Side-chain substitutions in a minibinder for a YjdM domain protein

The target is Protein YjdM C-terminal domain-containing protein.

Target sequence: MSEEYVYDEATGEWVPAGEVSAATPASDGMEVRDSVGNLLADGDAVTLIKDLKVKGTSQTLKRGTAIKSIRLTGDPQEIDCRFDGIKGLVLRAEFVKKR

Starting binder sequence: SLEIRRLRRIIRILNAQKRIVRRMFRSGLISRRIFRIIMNMLNRQIASTKRQIRVAQGEPVYIAEPQ

Predicted complex (target, then binder):
Amino acid sequence: MSEEYVYDEATGEWVPAGEVSAATPASDGMEVRDSVGNLLADGDAVTLIKDLKVKGTSQTLKRGTAIKSIRLTGDPQEIDCRFDGIKGLVLRAEFVKKR
Amino acid sequence: SLEIRRLRRIIRILNAQKRIVRRMFRSGLISRRIFRIIMNMLNRQIASTKRQIRVAQGEPVYIAEPQ
């Protein structure tokens, strides 16, 4: 049971299950922090600390807007989310504060 | 399709570079500070390339930033 193998996307190889969980994004030293230095993670709730224009549209997200759940993109300064029916909304982590 | 294959190849190269940088750090050839700087740069490039693949596949990507 504990010897089962799983696919490790980072290496492209099958490895014992216990080894995969220890070698993922934290080993890169990558951290995404909000405007005040709080560490962000997938699923965190945040609020905007300033007005943000959605490029290519007439929409502006007002300061104080709540985003219920974010995703990290791999870029240490960036988050991805959806709000008000807009999918794939990308913004910089420095413009939010973790709830 | 040809554009997406090119972008995927770039990601494979960037991931290979990350493996090399990790090996250098574990071997003591670079400091923790240098390791973090290089990994942050590579991670930004990978994220940007993945975003280009999403756009090439027709997925919407919207950038929000201050005016």
């Amino acid at each position: 049971m504990s010897e089962e193998y799983v696919y490790d996307e980072a290496t492209g190889e099958w490895v014992p299950a216990g080894e995969v969980s220890a070698a993922t994004p934290a080993s890169d030293g990558m951290e995404v922090r909000d405007s005040v230095g709080n560490l962000l993670a997938d699923g965190d709730a945040v609020t905007l600390i300033k007005d943000l224009k959605v490029k290519g549209t007439s929409q502006t997200l007002k300061r104080g807007t709540a985003i219920k759940s974010i995703r990290l993109t791999g870029d240490p300064q960036e988050i991805d989310c959806r709000f008000d029916g807009i999918k794939g909304l990308v913004l910089r982590a420095e413009f939010v504060k973790k709830r | 399709s040809l554009e997406i294959r090119r972008l995927r190849r770039i990601i494979r190269i960037l991931n290979a570079q990350k493996r090399i940088v990790r090996r250098m750090f574990r071997s003591g050839l670079i400091s923790r500070r240098i390791f973090r700087i290089i990994m942050n740069m590579l991670n930004r490039q990978i994220a940007s390339t993945k975003r280009q693949i999403r756009v090439a596949q027709g997925e919407p990507v919207y950038i929000a930033e201050p005016q």

All structures and binding effects described here are model predictions, and experiments might show something different.

The first candidate has lysine in place of the binder's Arg44 and tyrosine in place of Ile63. It is predicted to bind better. In the second helix, Arg44 rests against the target's Asp75 and Pro76, whereas lysine forms a salt bridge with Asp75 and a hydrogen bond to Gln77. In the binder's strand, Tyr63 keeps the backbone hydrogen bond to target Lys55 and the contact with Val90. The new polar bonds may explain the gain, but the binder also shifts, and neither substitution is tested alone. This design becomes the parent sequence, on which further candidates are built.

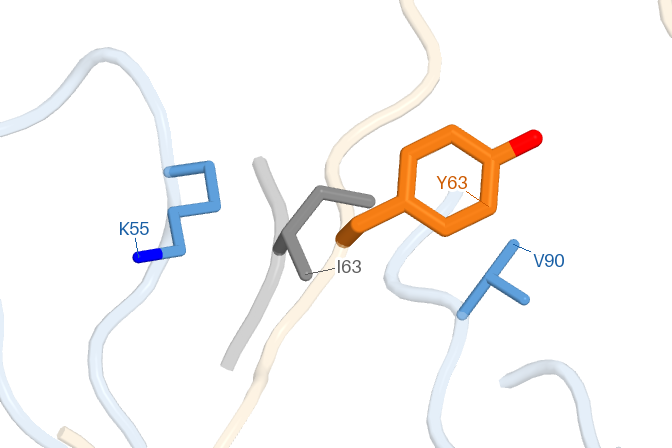
Tyrosine (orange) in place of Ile63 (gray), with the target's Lys55 and Val90 (blue). The close-ups each come from a single predicted structure, whose polar contacts are dashed; only those that persist from model to model count as bonds in the text.

Glutamate in place of Asn15, together with phenylalanine in place of Tyr62, is expected to leave affinity about the same. Position 15, in the first helix, loses a hydrogen bond to target Ser21. Phe62, like tyrosine, lies against the target's Val54, Thr57 and Ile86 and pairs its backbone with Gly88 and Val90, so the hydroxyl seems dispensable. The parent sequence stays.

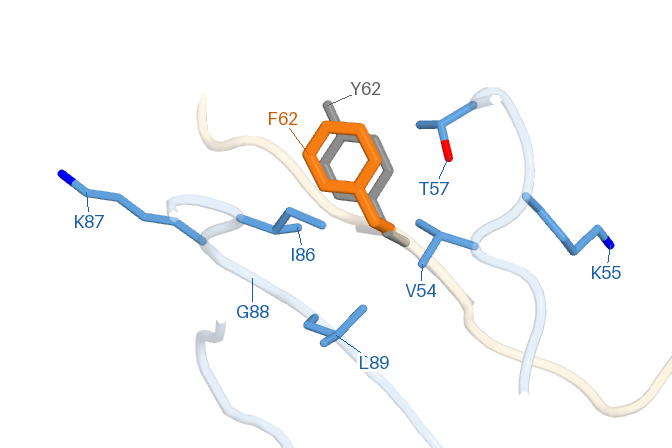
Phenylalanine in place of Tyr62, near target Val54, Thr57 and Ile86.

With serine in place of Tyr63, the design is predicted to bind worse. The backbone bond to target Lys55 survives, but the contact with Val90 disappears and the binder shifts. Serine is probably too small to cover this nonpolar side chain.

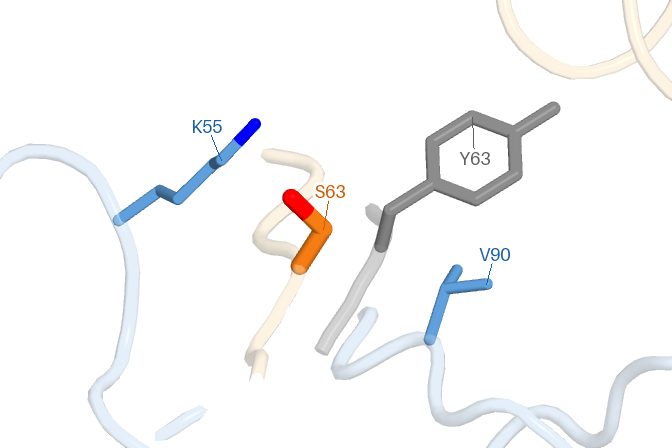
Serine in place of Tyr63, with target Lys55 and Val90.

Tyrosine in place of Asn43 is expected to enhance affinity. The asparagine, in the second helix, offers only a hydrogen bond to target Asp28. Tyrosine bonds to that residue's backbone and lies against Asp28, Met30 and Pro76, suggesting that a ring with a polar tip suits this mixed surface. The substitution joins the parent sequence.

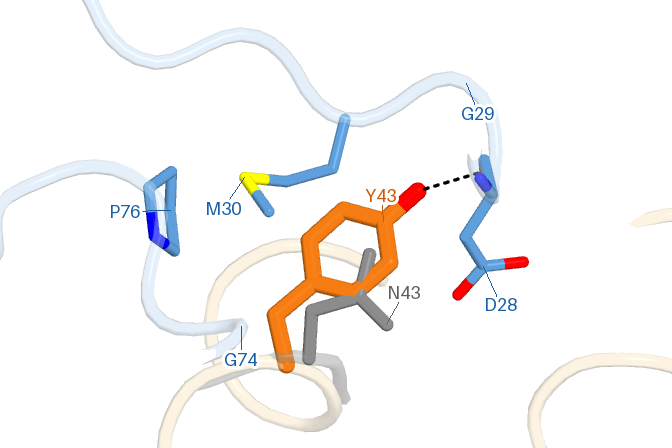
Tyrosine in place of Asn43, among target Asp28, Met30 and Pro76.

A candidate with aspartate in place of Arg22 is predicted to bind worse. From the first helix, arginine makes a salt bridge with target Asp28 and a hydrogen bond to its backbone. Aspartate gives up both and sits near the target's Glu9, where the like charges probably repel.

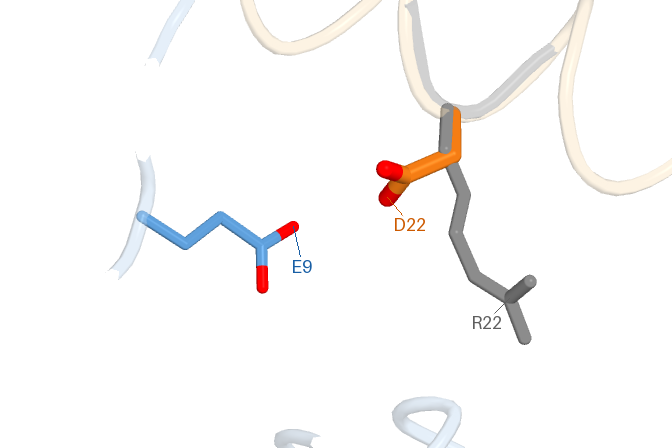
Aspartate in place of Arg22 near target Glu9, with the parent binder overlaid on the new pose.

Restoring asparagine in place of Tyr43 and arginine in place of Lys44 is expected to reduce affinity greatly. Asparagine only grazes the surface that the ring covered, and arginine lacks the salt bridge to target Asp75 and the hydrogen bond to Gln77. Both losses may contribute.

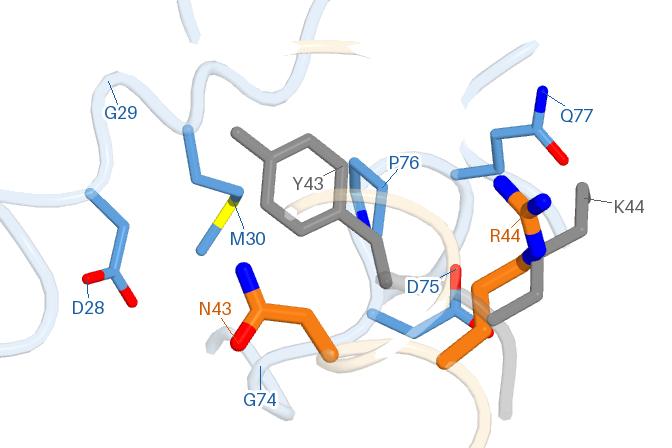
Asparagine in place of Tyr43 and arginine in place of Lys44, with target Asp28, Met30, Asp75 and Gln77.

Glutamate in place of Arg51 gives a candidate predicted to bind far worse. Arg51, farther along the second helix, forms a salt bridge with target Glu78. The variant cannot be placed reliably on the target, so its contacts are unknown, but the charge reversal would plausibly turn attraction into repulsion.

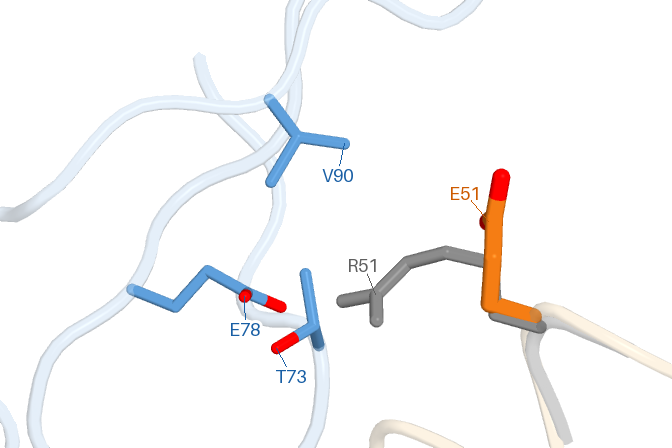
Glutamate in place of Arg51, overlaid on the parent pose beside target Thr73, Glu78 and Val90.

The next candidate carries asparagine in place of Tyr43 and proline in place of Val61, and is predicted to bind much worse. Either residue at loop position 61 only brushes the target's Gly88 and Val90. Asn43 again forfeits close contact with target Asp28, Met30 and Pro76, making it the likelier cause, given the gain from tyrosine alone.

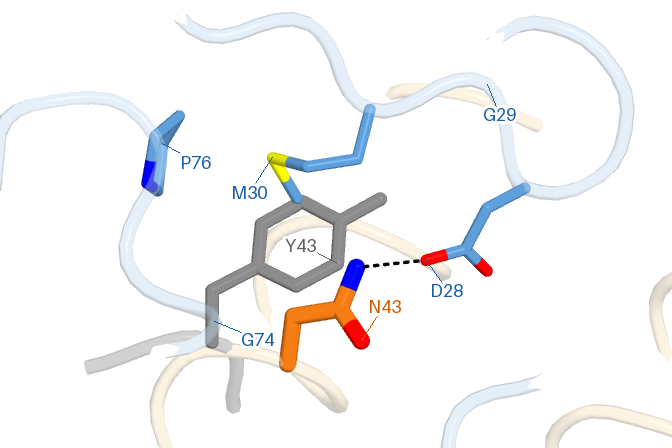
Asparagine in place of Tyr43, with target Asp28, Met30 and Pro76.

Alanine in place of Arg12 and glutamate in place of Ala47 are together expected to reduce affinity sharply. Arg12, in the first helix, has no lasting target contact in this parent, while Ala47, in the second, fits against the target's Gly74 and Asp75. No dependable arrangement of the complex emerges; glutamate may be both too large and too negative for that spot.

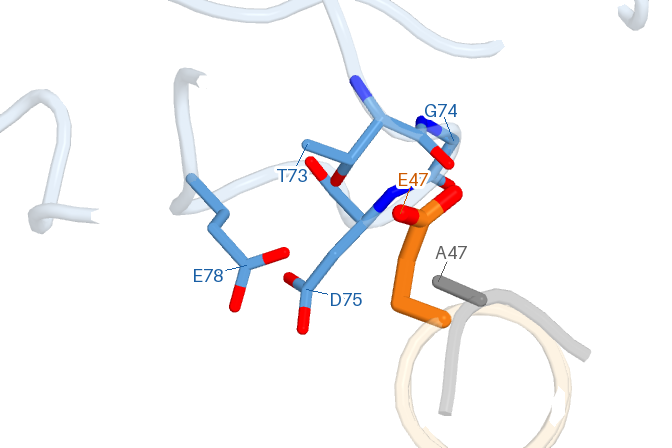
Glutamate in place of Ala47, overlaid on the parent pose near target Gly74, Asp75 and Glu78.

With aspartate in place of Arg12 and serine in place of Ala47, the design is predicted to bind far worse. Position 12 still has no stable partner. Serine keeps alanine's contacts and adds hydrogen bonds to target Thr73, while the binder's Tyr43 leaves target Pro76. These changes do not readily explain so large a loss, though added negative charge may be unfavorable against this acidic target.

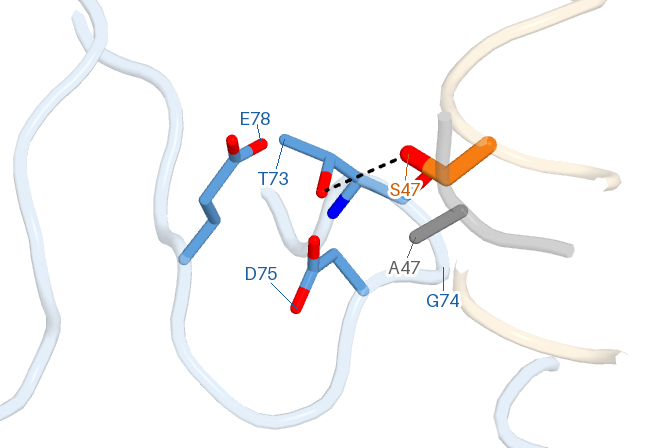
Serine in place of Ala47, with target Thr73, Gly74 and Asp75.

Putting glycine in place of Lys44 and threonine in place of Lys50 is expected to reduce affinity greatly. Lys50 has no persistent target contact, but Lys44 bonds to the target's Asp75 and Gln77. The variant's placement is uncertain. Losing those bonds is a plausible cause, and both new residues could also destabilize the second helix.

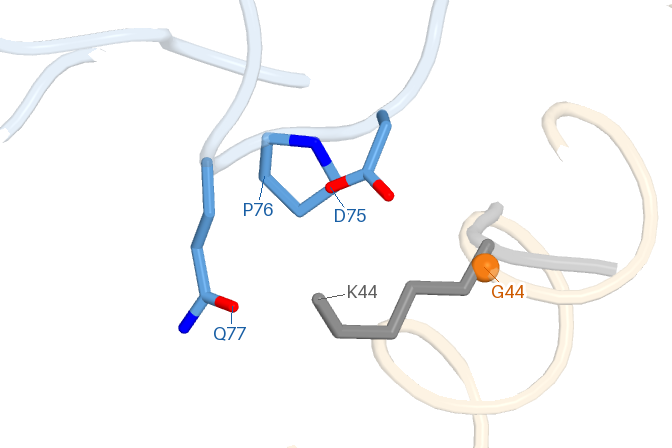
Glycine in place of Lys44, overlaid on the parent pose with target Asp75, Pro76 and Gln77.

A candidate with lysine in place of Phe35 and leucine in place of Asn40, both in the second helix, is predicted to bind far better. Phe35 has no steady partner, and lysine only skims the target's Ser27 and Asp28. Asn40 hardly reaches target Pro76, whereas leucine settles against Met30, Pro76 and Gln77. Elsewhere, binder Arg19 gains a salt bridge with target Glu19, while binder Lys18 loses one with target Asp28. Leucine's nonpolar packing is an attractive explanation, but lysine's charge may help too. Both substitutions enter the parent sequence.

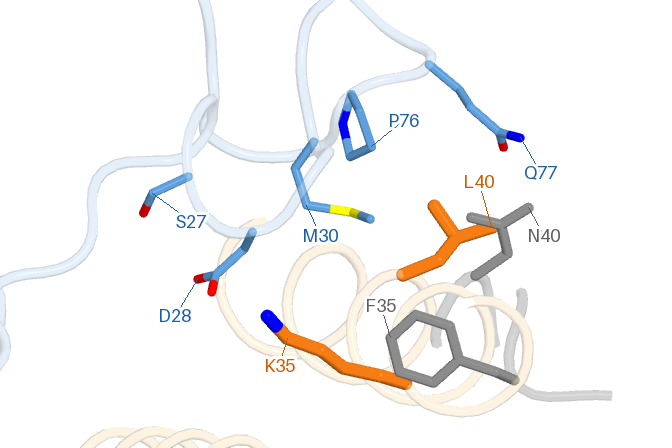
Leucine in place of Asn40 and lysine in place of Phe35, with target Ser27, Asp28, Met30, Pro76 and Gln77.

Isoleucine in place of Met39, combined with arginine in place of Lys44, is expected to reduce affinity considerably. Ile39 touches target Asp28 as methionine does. Arg44 rests on target Pro76 without bonding to Asp75 or Gln77, and the binder's Arg19 and Leu40 lose target Glu19 and Met30, respectively. Position 44 changes more visibly, but either substitution could be responsible.

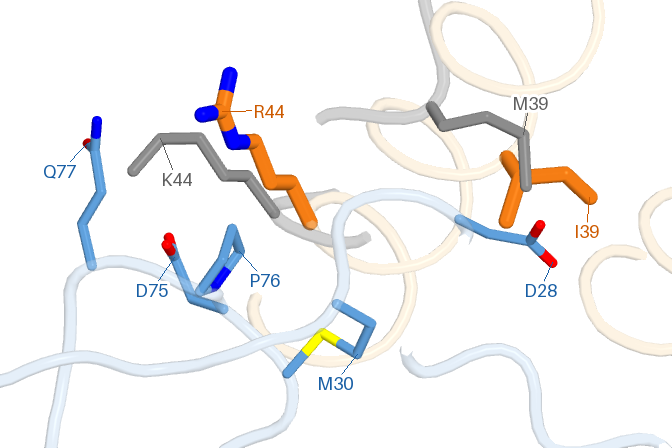
Arginine in place of Lys44 and isoleucine in place of Met39, with target Asp28, Asp75, Pro76 and Gln77.

With phenylalanine in place of Tyr43 and glutamate in place of Pro60, the candidate is predicted to bind worse. The ring still meets the target's Asp28 and Met30, but loses Pro25 and, lacking a hydroxyl, the hydrogen bond to Asp28. In the loop before the strand, glutamate gives up proline's contact with target Lys87. Either loss could matter.

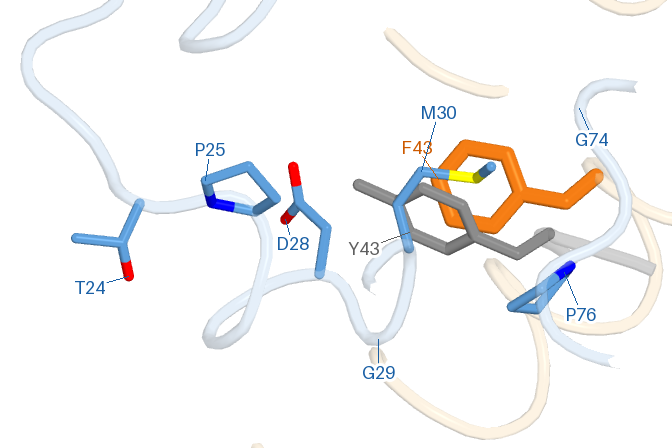
Phenylalanine in place of Tyr43, near target Pro25, Asp28 and Met30.

Threonine in place of Asn15 and aspartate in place of Pro60 are expected to reduce affinity. In this parent, Asn15 touches target Thr11 and Pro60 touches target Lys87; neither replacement keeps its contact. The salt bridge from binder Arg19 to target Glu19 also disappears, so the cost may be spread over several sites.

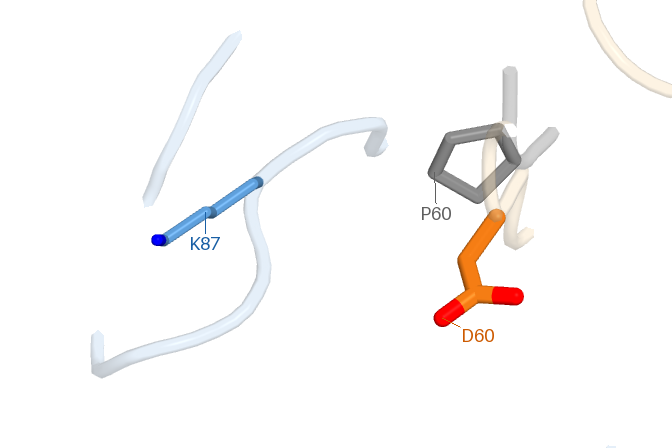
Aspartate in place of Pro60, beside target Lys87.

A design with arginine in place of Lys44 and asparagine in place of Pro60 is predicted to bind far worse. Here arginine retains the bonds to target Asp75 and Gln77, so their loss cannot explain every result with Arg44. Asn60 only grazes target Lys87, and the binder loses contacts with target Glu19, Ala23 and Met30. The contacts leave the size of the drop partly unexplained.

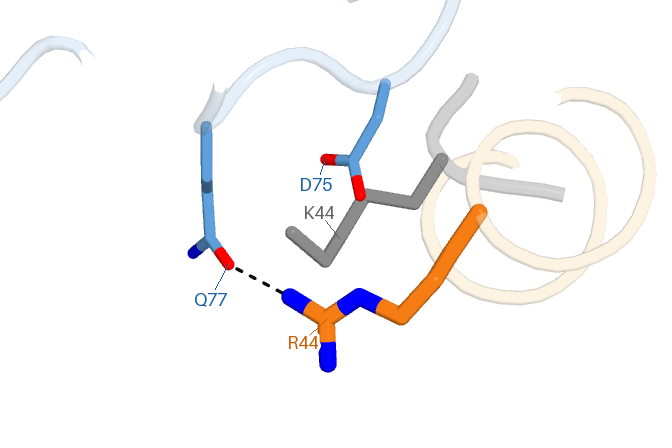
Arginine in place of Lys44, with target Asp75 and Gln77.

Serine in place of Glu65 leaves predicted affinity essentially unchanged. This loop residue keeps its backbone hydrogen bond with target Lys53, and serine adds a hydrogen bond to Lys55. The side chain appears to matter little here, and the parent sequence retains glutamate.

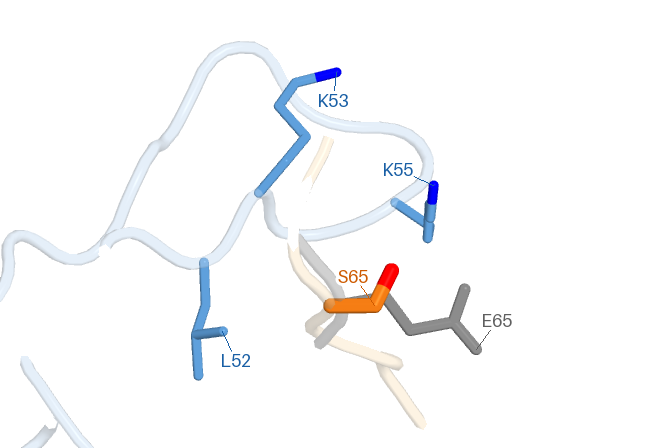
Serine in place of Glu65, with target Leu52, Lys53 and Lys55.

Lysine in place of Arg19, along with tyrosine in place of Lys44, is expected to reduce affinity greatly. The parent residues form salt bridges with the target's Glu19 and Asp75, respectively, and the variant has no reliably modelled position. Since position 19 stays positive, the bulky, uncharged tyrosine is the stronger suspect.

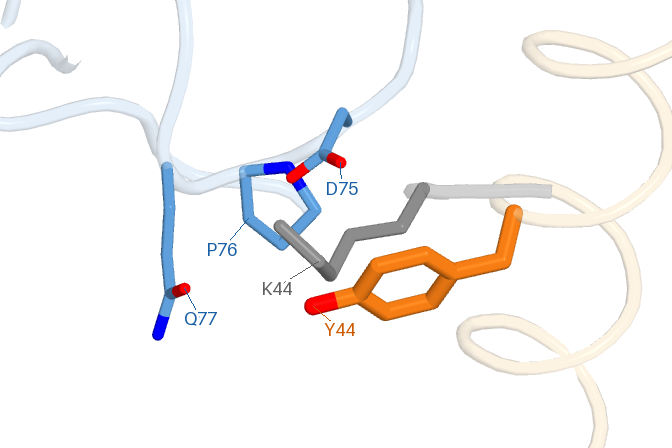
Tyrosine in place of Lys44, overlaid on the parent pose with target Asp75, Pro76 and Gln77.

With tryptophan in place of Ala64, the candidate is predicted to bind much worse. Alanine, in the strand, tucks against the target's Leu52 and Val54 and makes a backbone hydrogen bond with Val90. Tryptophan loses these interactions and lies instead against target Leu91, Arg92 and Phe95. Its bulk probably disrupts the strand pairing at this point.

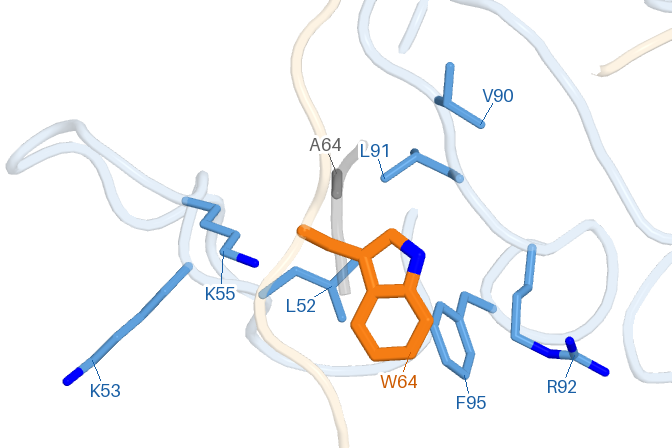
Tryptophan in place of Ala64, among target Leu52, Val90, Leu91, Arg92 and Phe95.

The best design overall carries Lys35, Leu40, Tyr43, Lys44 and Tyr63, and is predicted to bind far better than the starting binder, with a confidently modelled interface.

Final binder sequence: SLEIRRLRRIIRILNAQKRIVRRMFRSGLISRRIKRIIMLMLYKQIASTKRQIRVAQGEPVYYAEPQ

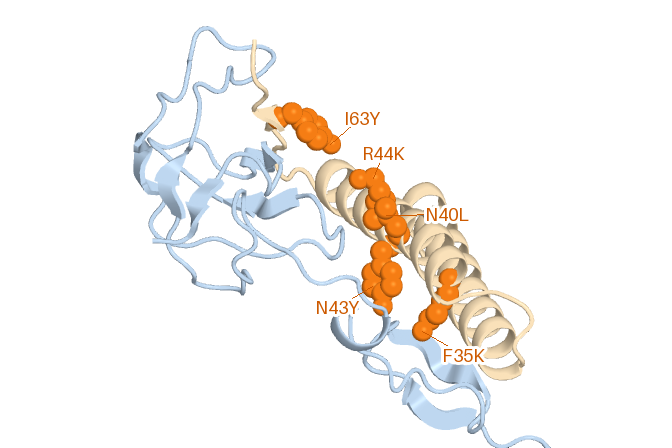
The final complex, with the target pale blue, the binder pale orange and the substituted side chains as orange spheres.

For this target, the predictions favor a binder whose helices present positive side chains to its acidic residues. Binder Arg12, Arg19 and Arg22 pair with target Glu13, Glu19 and Asp28, while binder Lys44, Arg51 and Arg54 pair with target Asp75, Glu78 and Asp80. Single substitutions support Arg22 and Arg51; the preference for lysine at 44 rests on paired changes. The patch around the target's Met30 and Pro76 favors tyrosine at binder position 43 and probably leucine at 40, which is tested only alongside Lys35.

Along the binder's strand, the predictions favor intact backbone pairing with the target, an aromatic ring at 62, a large side chain at 63 and a small one at 64, with proline probably best kept at 60. They argue against acidic residues at 22 and 51, serine at 63 and bulk at 64, and, less certainly, against replacing Arg12 or the small Ala47.